Minibinder design against an SsgA family regulator from Kitasatospora

The starting design was a helical minibinder of 69 residues, modelled against an SsgA family sporulation and cell division regulator from Kitasatospora. All structures and binding effects described here were computed, and only experiments could confirm them.

Target sequence: MRFLDLPDEGVRIDARVPMDLACGLGLEVRLQVGLAYRADDPMVLRLTFDMAGPADEAPVTWVISRELLLDGLDAPTGEGDVHVRPDGTDPDVLRIILRAPTGTAELRAPAPAVHAVLLRSDRLVPFGEEFSAESLERELALLLQSTEG

Starting design: MTEFERFALEYMRRLREKYEGEKVSDDALHHPFLYFLAALELGGKLPKDLTEAEKEAAFWRAWEEVAKE

Backbone model:
Amino acid sequence: MRFLDLPDEGVRIDARVPMDLACGLGLEVRLQVGLAYRADDPMVLRLTFDMAGPADEAPVTWVISRELLLDGLDAPTGEGDVHVRPDGTDPDVLRIILRAPTGTAELRAPAPAVHAVLLRSDRLVPFGEEFSAESLERELALLLQSTEG
Amino acid sequence: MTEFERFALEYMRRLREKYEGEKVSDDALHHPFLYFLAALELGGKLPKDLTEAEKEAAFWRAWEEVAKE
């Protein structure tokens, strides 16, 4: 069966979603967060936002499991450095908690907008259909090539 | 270093290159781990003398090692 053959360049989604960021000291900032999905990297979404630090002006990009985000829309999910959950009282708010050695940040996102990005990604590469036999053969070939001595 | 450990290091170096400059969440590595194991199994390279926990520990050690480079 021919599942959509996705080239290595990938078909991709780039969306910008307004969120509120809280990162300690009672400071909250409203910002546009980039949500990116690439069909050639189908297991993850990239969340990009600018923390506007004086020492580090480059945007911060987090690579997060697509499934974690989906599951987090329905129930508290994630026990590592990323935790995603519904707000609990406002069904239109999704909370995304990011933990790093430098501190913890929380994004409060419009849940319907995040869900819409996930639905778009599902149309590109359906959940549960991210791996193929061809991709596994390609991965194996790369591993065998790199260890030839 | 075992052949499995060499495979894990090489795989993780390619992941590091792929995600250069980006923060890869712990959960984002779960499916890469399963994918890596599936690829080795396809090639008859998956060690049968290691438990699942031992394979996972080697995978995480490889990730930590390449993060220092």

The binder's first two helices lay against the target's helix at S135 to L144, where binder F7, Y35, F36 and L42 met target leucines and binder R14 formed a salt bridge with E139. Binder K18 and Y19 reached target D41, and binder E22 paired with R46. In the loop between the helices, binder K23 and S25 made backbone hydrogen bonds to the target strand at T61 and V63. This design was the first parent, meaning the best design so far, from which each trial was made and against which it was compared.

Trial 1. With E to H at position 10 and A to V at position 28, predicted binding was about unchanged. In helix 1, H10 touched target L143 and S146 just as the glutamate had. In helix 2, the larger V28 kept alanine's contacts with target V63 and I64 and added V44 and S65. The extra contact brought no net gain, and the parent stayed.

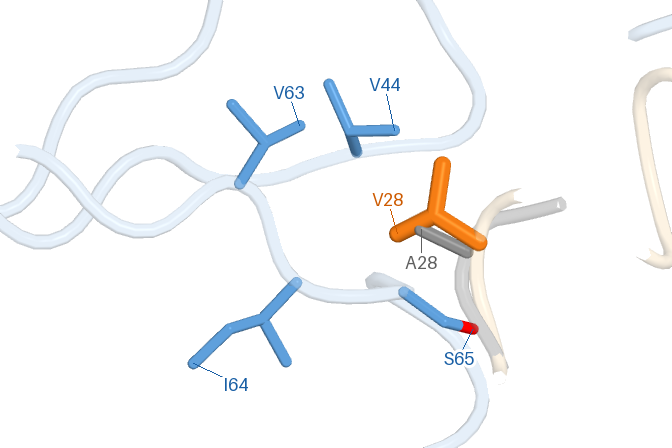
A to V at position 28 near target V44, V63, I64 and S65, with the old side chain gray, the new one orange and target residues blue. Dashes in these pictures mark polar contacts in a single prediction; the text counts only contacts that most of the models share.

Trial 2. Replacing F to L at position 7 and D to G at position 27 left the modelled interaction about as strong as before. F7 in helix 1 had covered target L143, L144 and T147, whereas the smaller leucine reached only L143. Glycine in helix 2 gave up the aspartate's hydrogen bond to target S65 and its contact with L68. These losses were tolerated here, but the replacements were not kept.

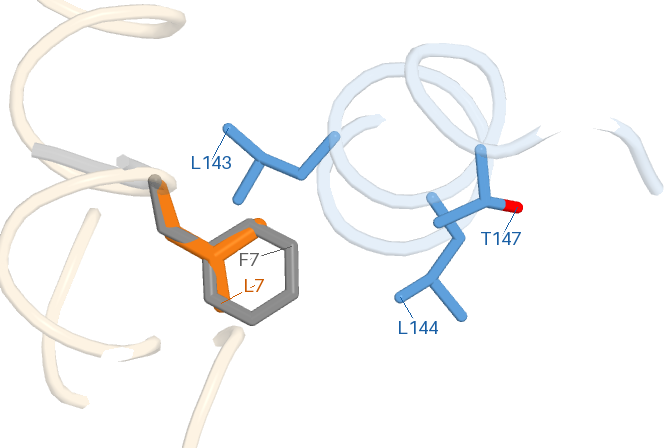
F to L at position 7, with target L143, L144 and T147.

Trial 3. The variant with E to R at position 10 and R to Y at position 14 was predicted to bind more weakly. R10 added a hydrogen bond to target S146. One turn along helix 1, Y14 still touched target L142 but, being uncharged, could not keep the salt bridge to E139. That loss was the likelier cause, although the replacements were not tested separately. Both were dropped.

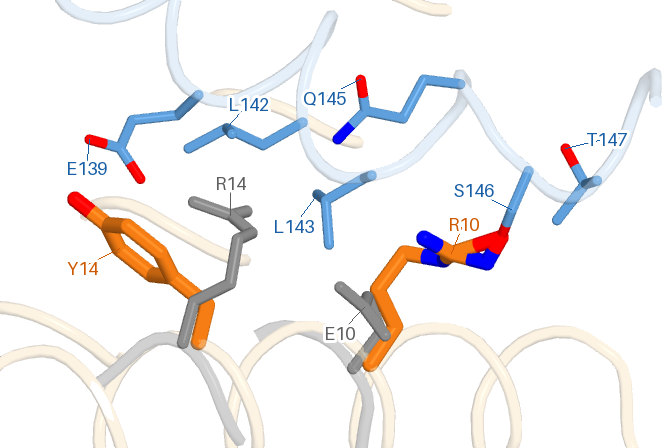
E to R at position 10 and R to Y at position 14, with target E139, L142, L143 and S146.

Trial 4. Y to E at position 19, together with A to Q at position 38, made the modelled interaction much weaker. Y19 in helix 1 had hydrogen-bonded to target D41 and rested against R46 and V63. Glutamate traded all this for a salt bridge to target R38, while binder Q38 in helix 2 only grazed L136, which alanine had contacted. The new ion pair probably could not make up for the lost ring, and the parent stood.

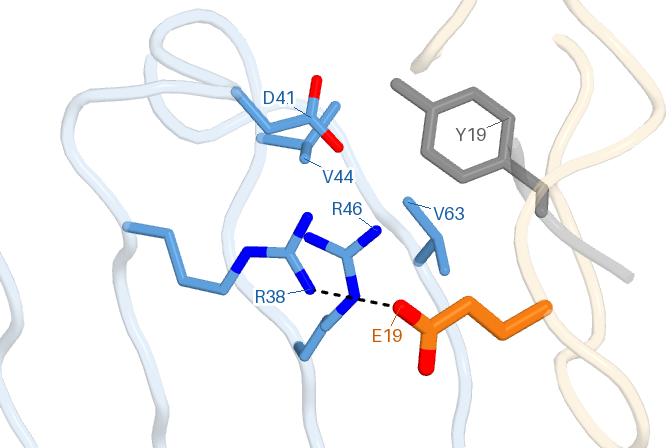
Y to E at position 19, with target R38, D41, R46 and V63.

Trial 5. With S to K at position 25 and Y to F at position 35, the design was predicted to bind more tightly. In the loop, K25 kept the backbone bond to target V63 and reached farther than serine, touching W62, forming a salt bridge with D81 and hydrogen-bonding to the R99 backbone. In helix 2, F35 lost the tyrosine's hydrogen bonds to target S135 but added M43 to a largely nonpolar setting that included F131 and L136. Either replacement could have helped, and both passed into the new parent.

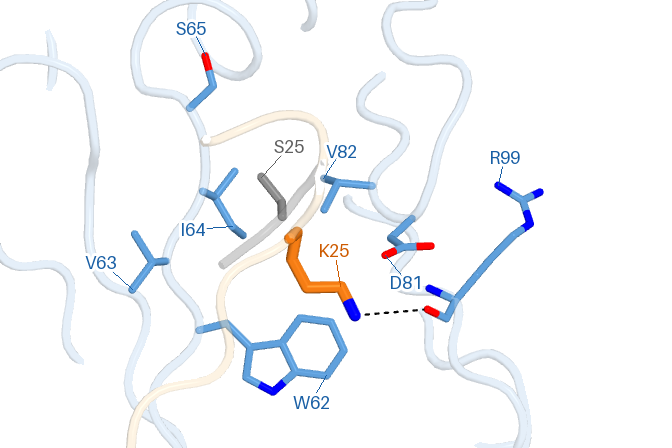
S to K at position 25, with target W62, V63, D81, V82 and R99.

Trial 6. L to Y at position 40 left the binder far less likely to bind, by the model. The leucine, in helix 2, had rested against target L143, and the variant could not be placed reliably on the target. A larger ring with a polar tip may not have fitted that space, so leucine stayed.

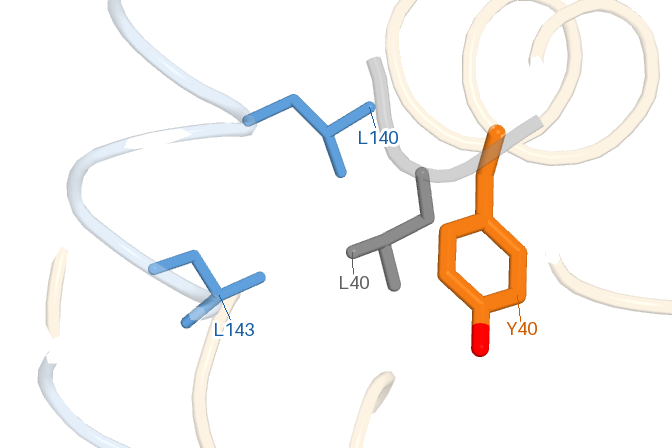
L to Y at position 40, with target L140 and L143.

Trial 7. K to N at position 25 and D to S at position 26 made little difference to predicted binding. N25 still touched target D81 and V82 but lost lysine's other interactions, including the backbone bond to V63. S26, at the start of helix 2, removed a negative charge from beside target D81. Relief of that repulsion may have offset the losses. Neither replacement was carried forward.

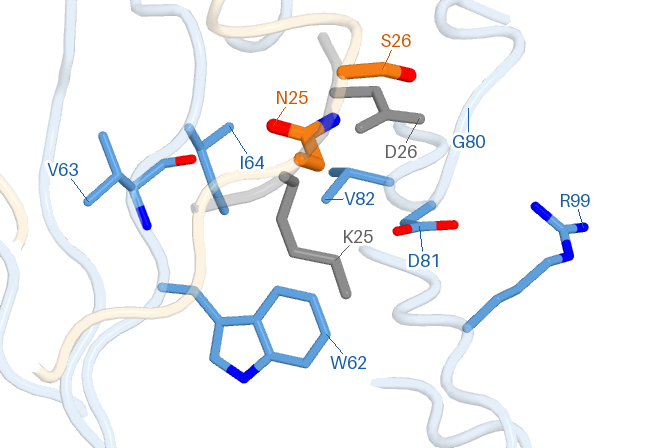
K to N at position 25 and D to S at position 26, with target W62, V63, G80, D81 and V82.

Trial 8. After Y to K at position 19 and K to L at position 23, the design was much less likely to bind, by the model. No dependable complex emerged, so new contacts could not be read. Lysine removed the ring that had lain against target D41, V44, R46 and V63, and leucine altered a loop residue whose backbone had paired with T61 and V63. Either could have done the damage, and both were discarded.

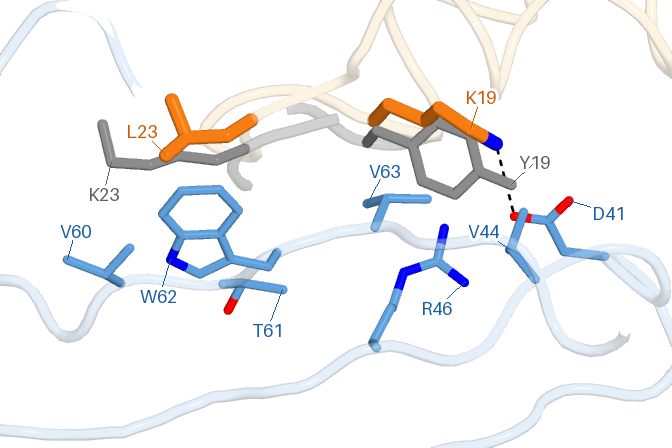
Y to K at position 19 and K to L at position 23, with target D41, R46, T61, W62 and V63.

Trial 9. The single replacement A to S at position 39 greatly weakened the modelled interaction. A39 in helix 2 had touched target E139, and with serine the binder's position became uncertain. A hydroxyl may have been costly to bury there, and serine favors helices less than alanine does, but the contacts did not explain so large an effect. Alanine was retained.

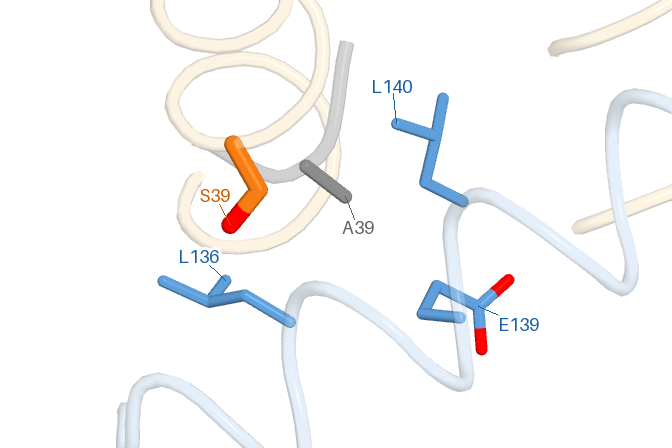
A to S at position 39, overlaid on the parent's pose, with target L136, E139 and L140.

Trial 10. Combining F to L at position 7 with K to Y at position 25 gave weaker predicted binding. L7 lost target L144, and binder L40 lost its contact with L143. Y25 reached target L98 but gave up the D81 salt bridge and the hydrogen bonds to V63 and R99. The blame could not be assigned, since L7 and similar losses at position 25 had each been tolerated in other pairings. The parent was kept.

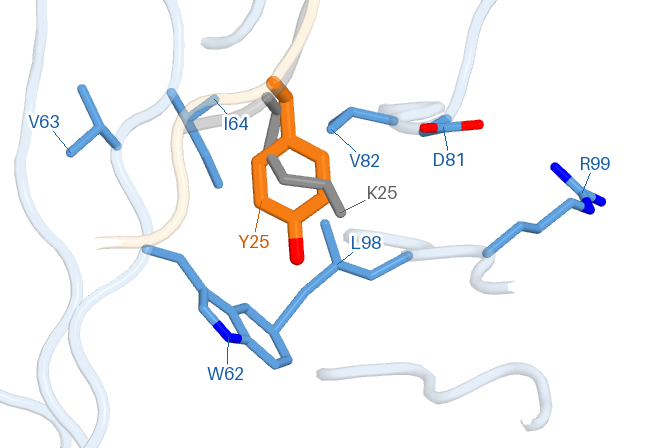
K to Y at position 25, with target W62, V63, D81, L98 and R99.

Trial 11. With Y to D at position 19 and L to I at position 42, binding became far less likely, by the model, and no credible arrangement was found. Aspartate removed the ring and would have put a negative charge near target D41. Isoleucine branches closer to the backbone than leucine, which may have spoiled the fit of helix 2 against target L136, E137 and L140. Neither was adopted.

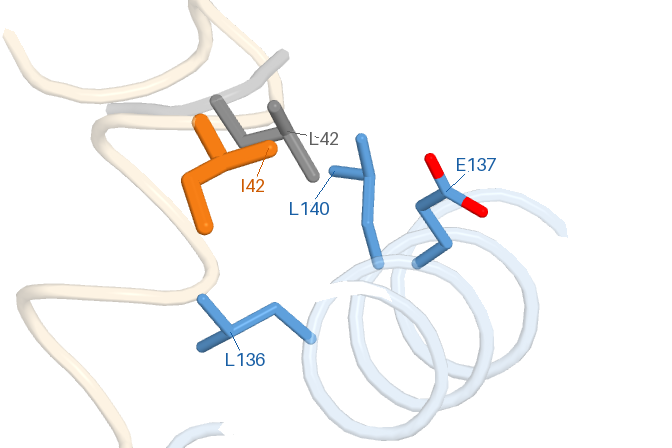
L to I at position 42, overlaid on the parent's pose, with target L136, E137 and L140.

Trial 12. E to K at position 10, made alone, strengthened the modelled interaction. The glutamate had simply touched target L143 and S146, whereas lysine kept L143 and hydrogen-bonded to the backbone of L143 and Q145. Carbonyls left exposed at the end of a helix suit a positive hydrogen-bond donor, which probably explained the gain. Arginine might have served too, but it had been tried only alongside the loss of R14. The K10 design became the parent.

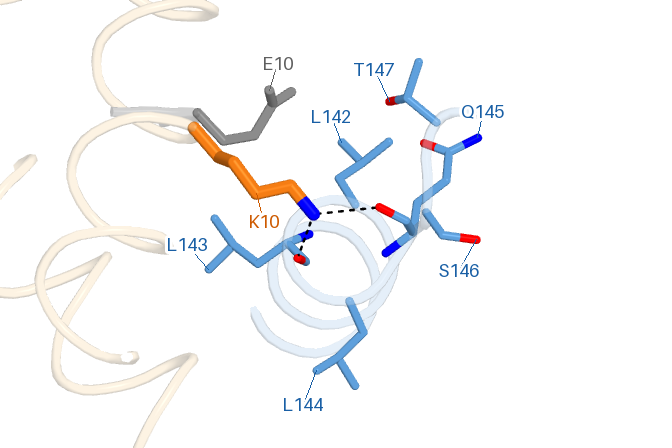
E to K at position 10, with target L143, Q145 and S146.

Trial 13. The pair V to F at position 24 and D to V at position 27 made binding much less likely, by the model. Binder V24 had touched target V63, and D27 had touched L68, but the variant had no trustworthy placement. Phenylalanine may have crowded the loop against the strand, or valine may have disturbed the start of helix 2. The parent remained.

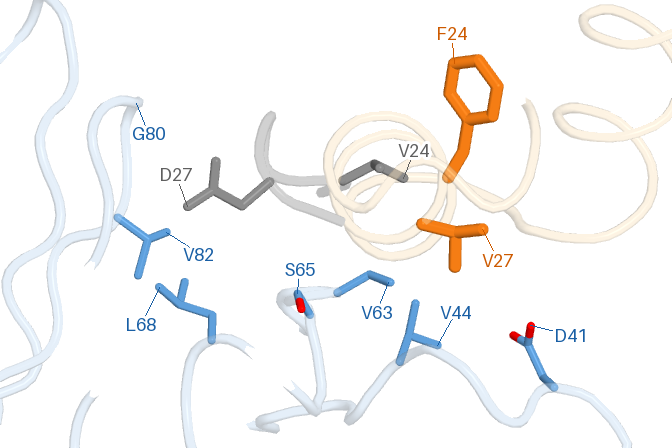
V to F at position 24 and D to V at position 27, overlaid on the parent's pose, with target V63, S65 and L68.

Trial 14. F to L at position 7 and D to G at position 27, repeated on the current parent, were predicted to weaken binding. L7 again lost target L144, and G27 made no lasting contact. Binder V24 and L40 also lost touch with target V63 and L143, respectively, suggesting a looser fit overall. The pair had been neutral in trial 2, so its effect seemed to depend on the surrounding sequence. It was not kept.

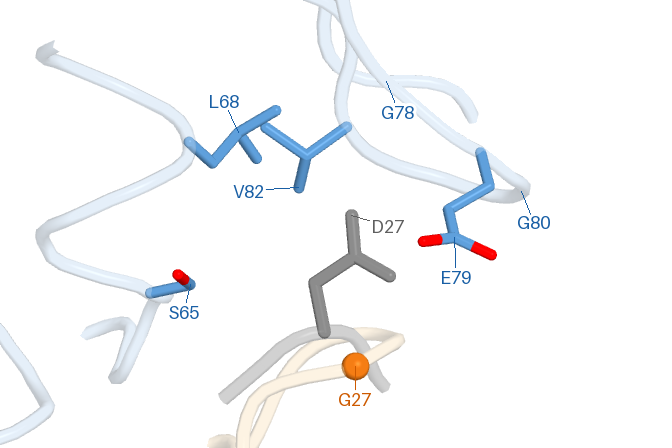
D to G at position 27, with target S65, L68 and V82.

Trial 15. The model rated the design with Y to L at position 11 and E to D at position 22 far less likely to bind. Y11 in helix 1 had lain against target E139, and E22 in the loop had touched T61 and V63 while pairing with R46. With no reliable complex to inspect, the cause stayed open: the shorter aspartate may have missed R46, or leucine may have left a gap. Both were set aside.

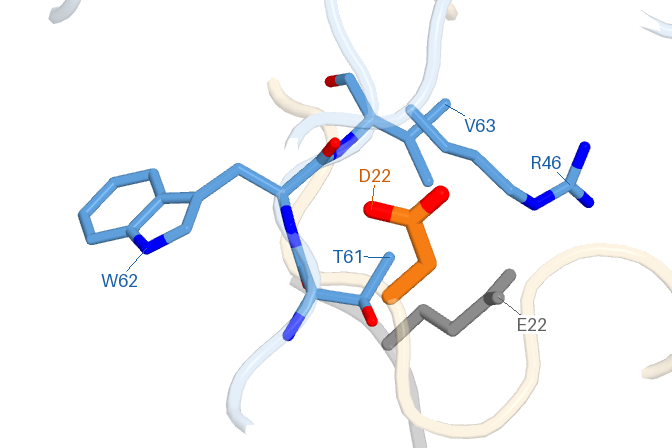
E to D at position 22, overlaid on the parent's pose, with target R46, T61 and V63.

Trial 16. H to R at position 30 was predicted to make the design bind much more weakly. H30 in helix 2 had made no persistent target contact, while arginine reached target E79. At the same time, the distant binder K10 lost its contact with L143 and its hydrogen bonds to L143 and Q145. A shift of the whole binder may have cost more than the local contact gained, and histidine stayed.

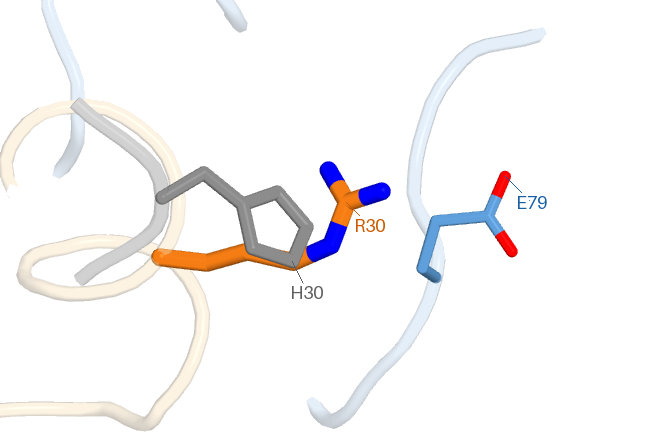
H to R at position 30, with target E79.

Trial 17. K to M at position 25, with A to V at position 58, gave tighter predicted binding. In this parent, K25 no longer showed its salt bridge to target D81. Methionine kept the V63 backbone bond and the contacts with W62, D81 and V82, and exchanged I64 for L98, so a flexible nonpolar chain seemed to suit the site. Position 58 in helix 3 had no stable target contact with either residue, though an indirect effect remained possible. Both replacements were kept.

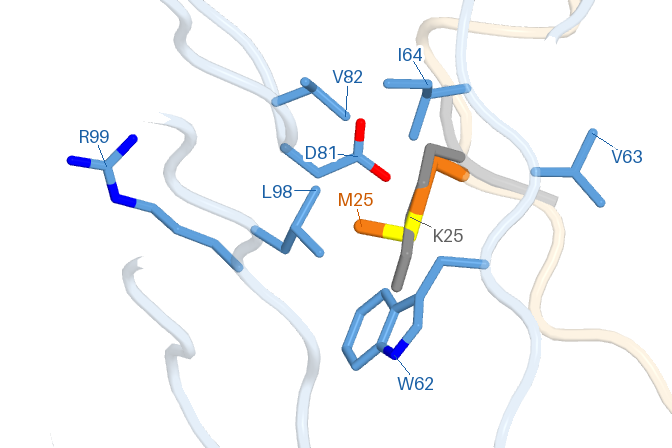
K to M at position 25, with target W62, V63, D81, V82 and L98.

The design from trial 17 was the best overall. It differed from the start by E to K at position 10, S to M at position 25, Y to F at position 35 and A to V at position 58. It was predicted to bind far more tightly than the starting design, with a confidently modelled interface.

Final design: MTEFERFALKYMRRLREKYEGEKVMDDALHHPFLFFLAALELGGKLPKDLTEAEKEAVFWRAWEEVAKE

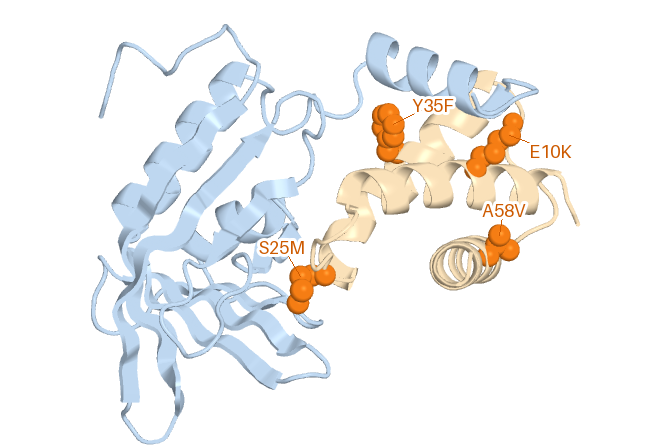
The final complex, with the target pale blue, the binder pale orange and side chains that differ from the start shown as orange spheres.

Along the target's helix, the predictions favored closely fitted nonpolar side chains: binder F7, F35, F36, L40 and L42 against the leucine-rich face, with a small alanine at position 39. They also favored positive charges at binder position 14, for target E139, and position 10, for the backbone at the helix end. On the strand side, the preferred designs kept binder Y19 against target D41, R46 and V63, and binder E22 paired with R46. Their loop bonded to the strand's backbone, with a long, flexible side chain at position 25 near target W62, V82 and L98.

The predictions argued most directly against tyrosine at binder position 40, serine at 39 and arginine at 30, each of which was very unfavorable alone. Every design with a charged residue in place of Y19 also fared far worse, though each carried a second replacement. In these models, a new salt bridge or extra contact was no assurance of gain when established contacts were lost.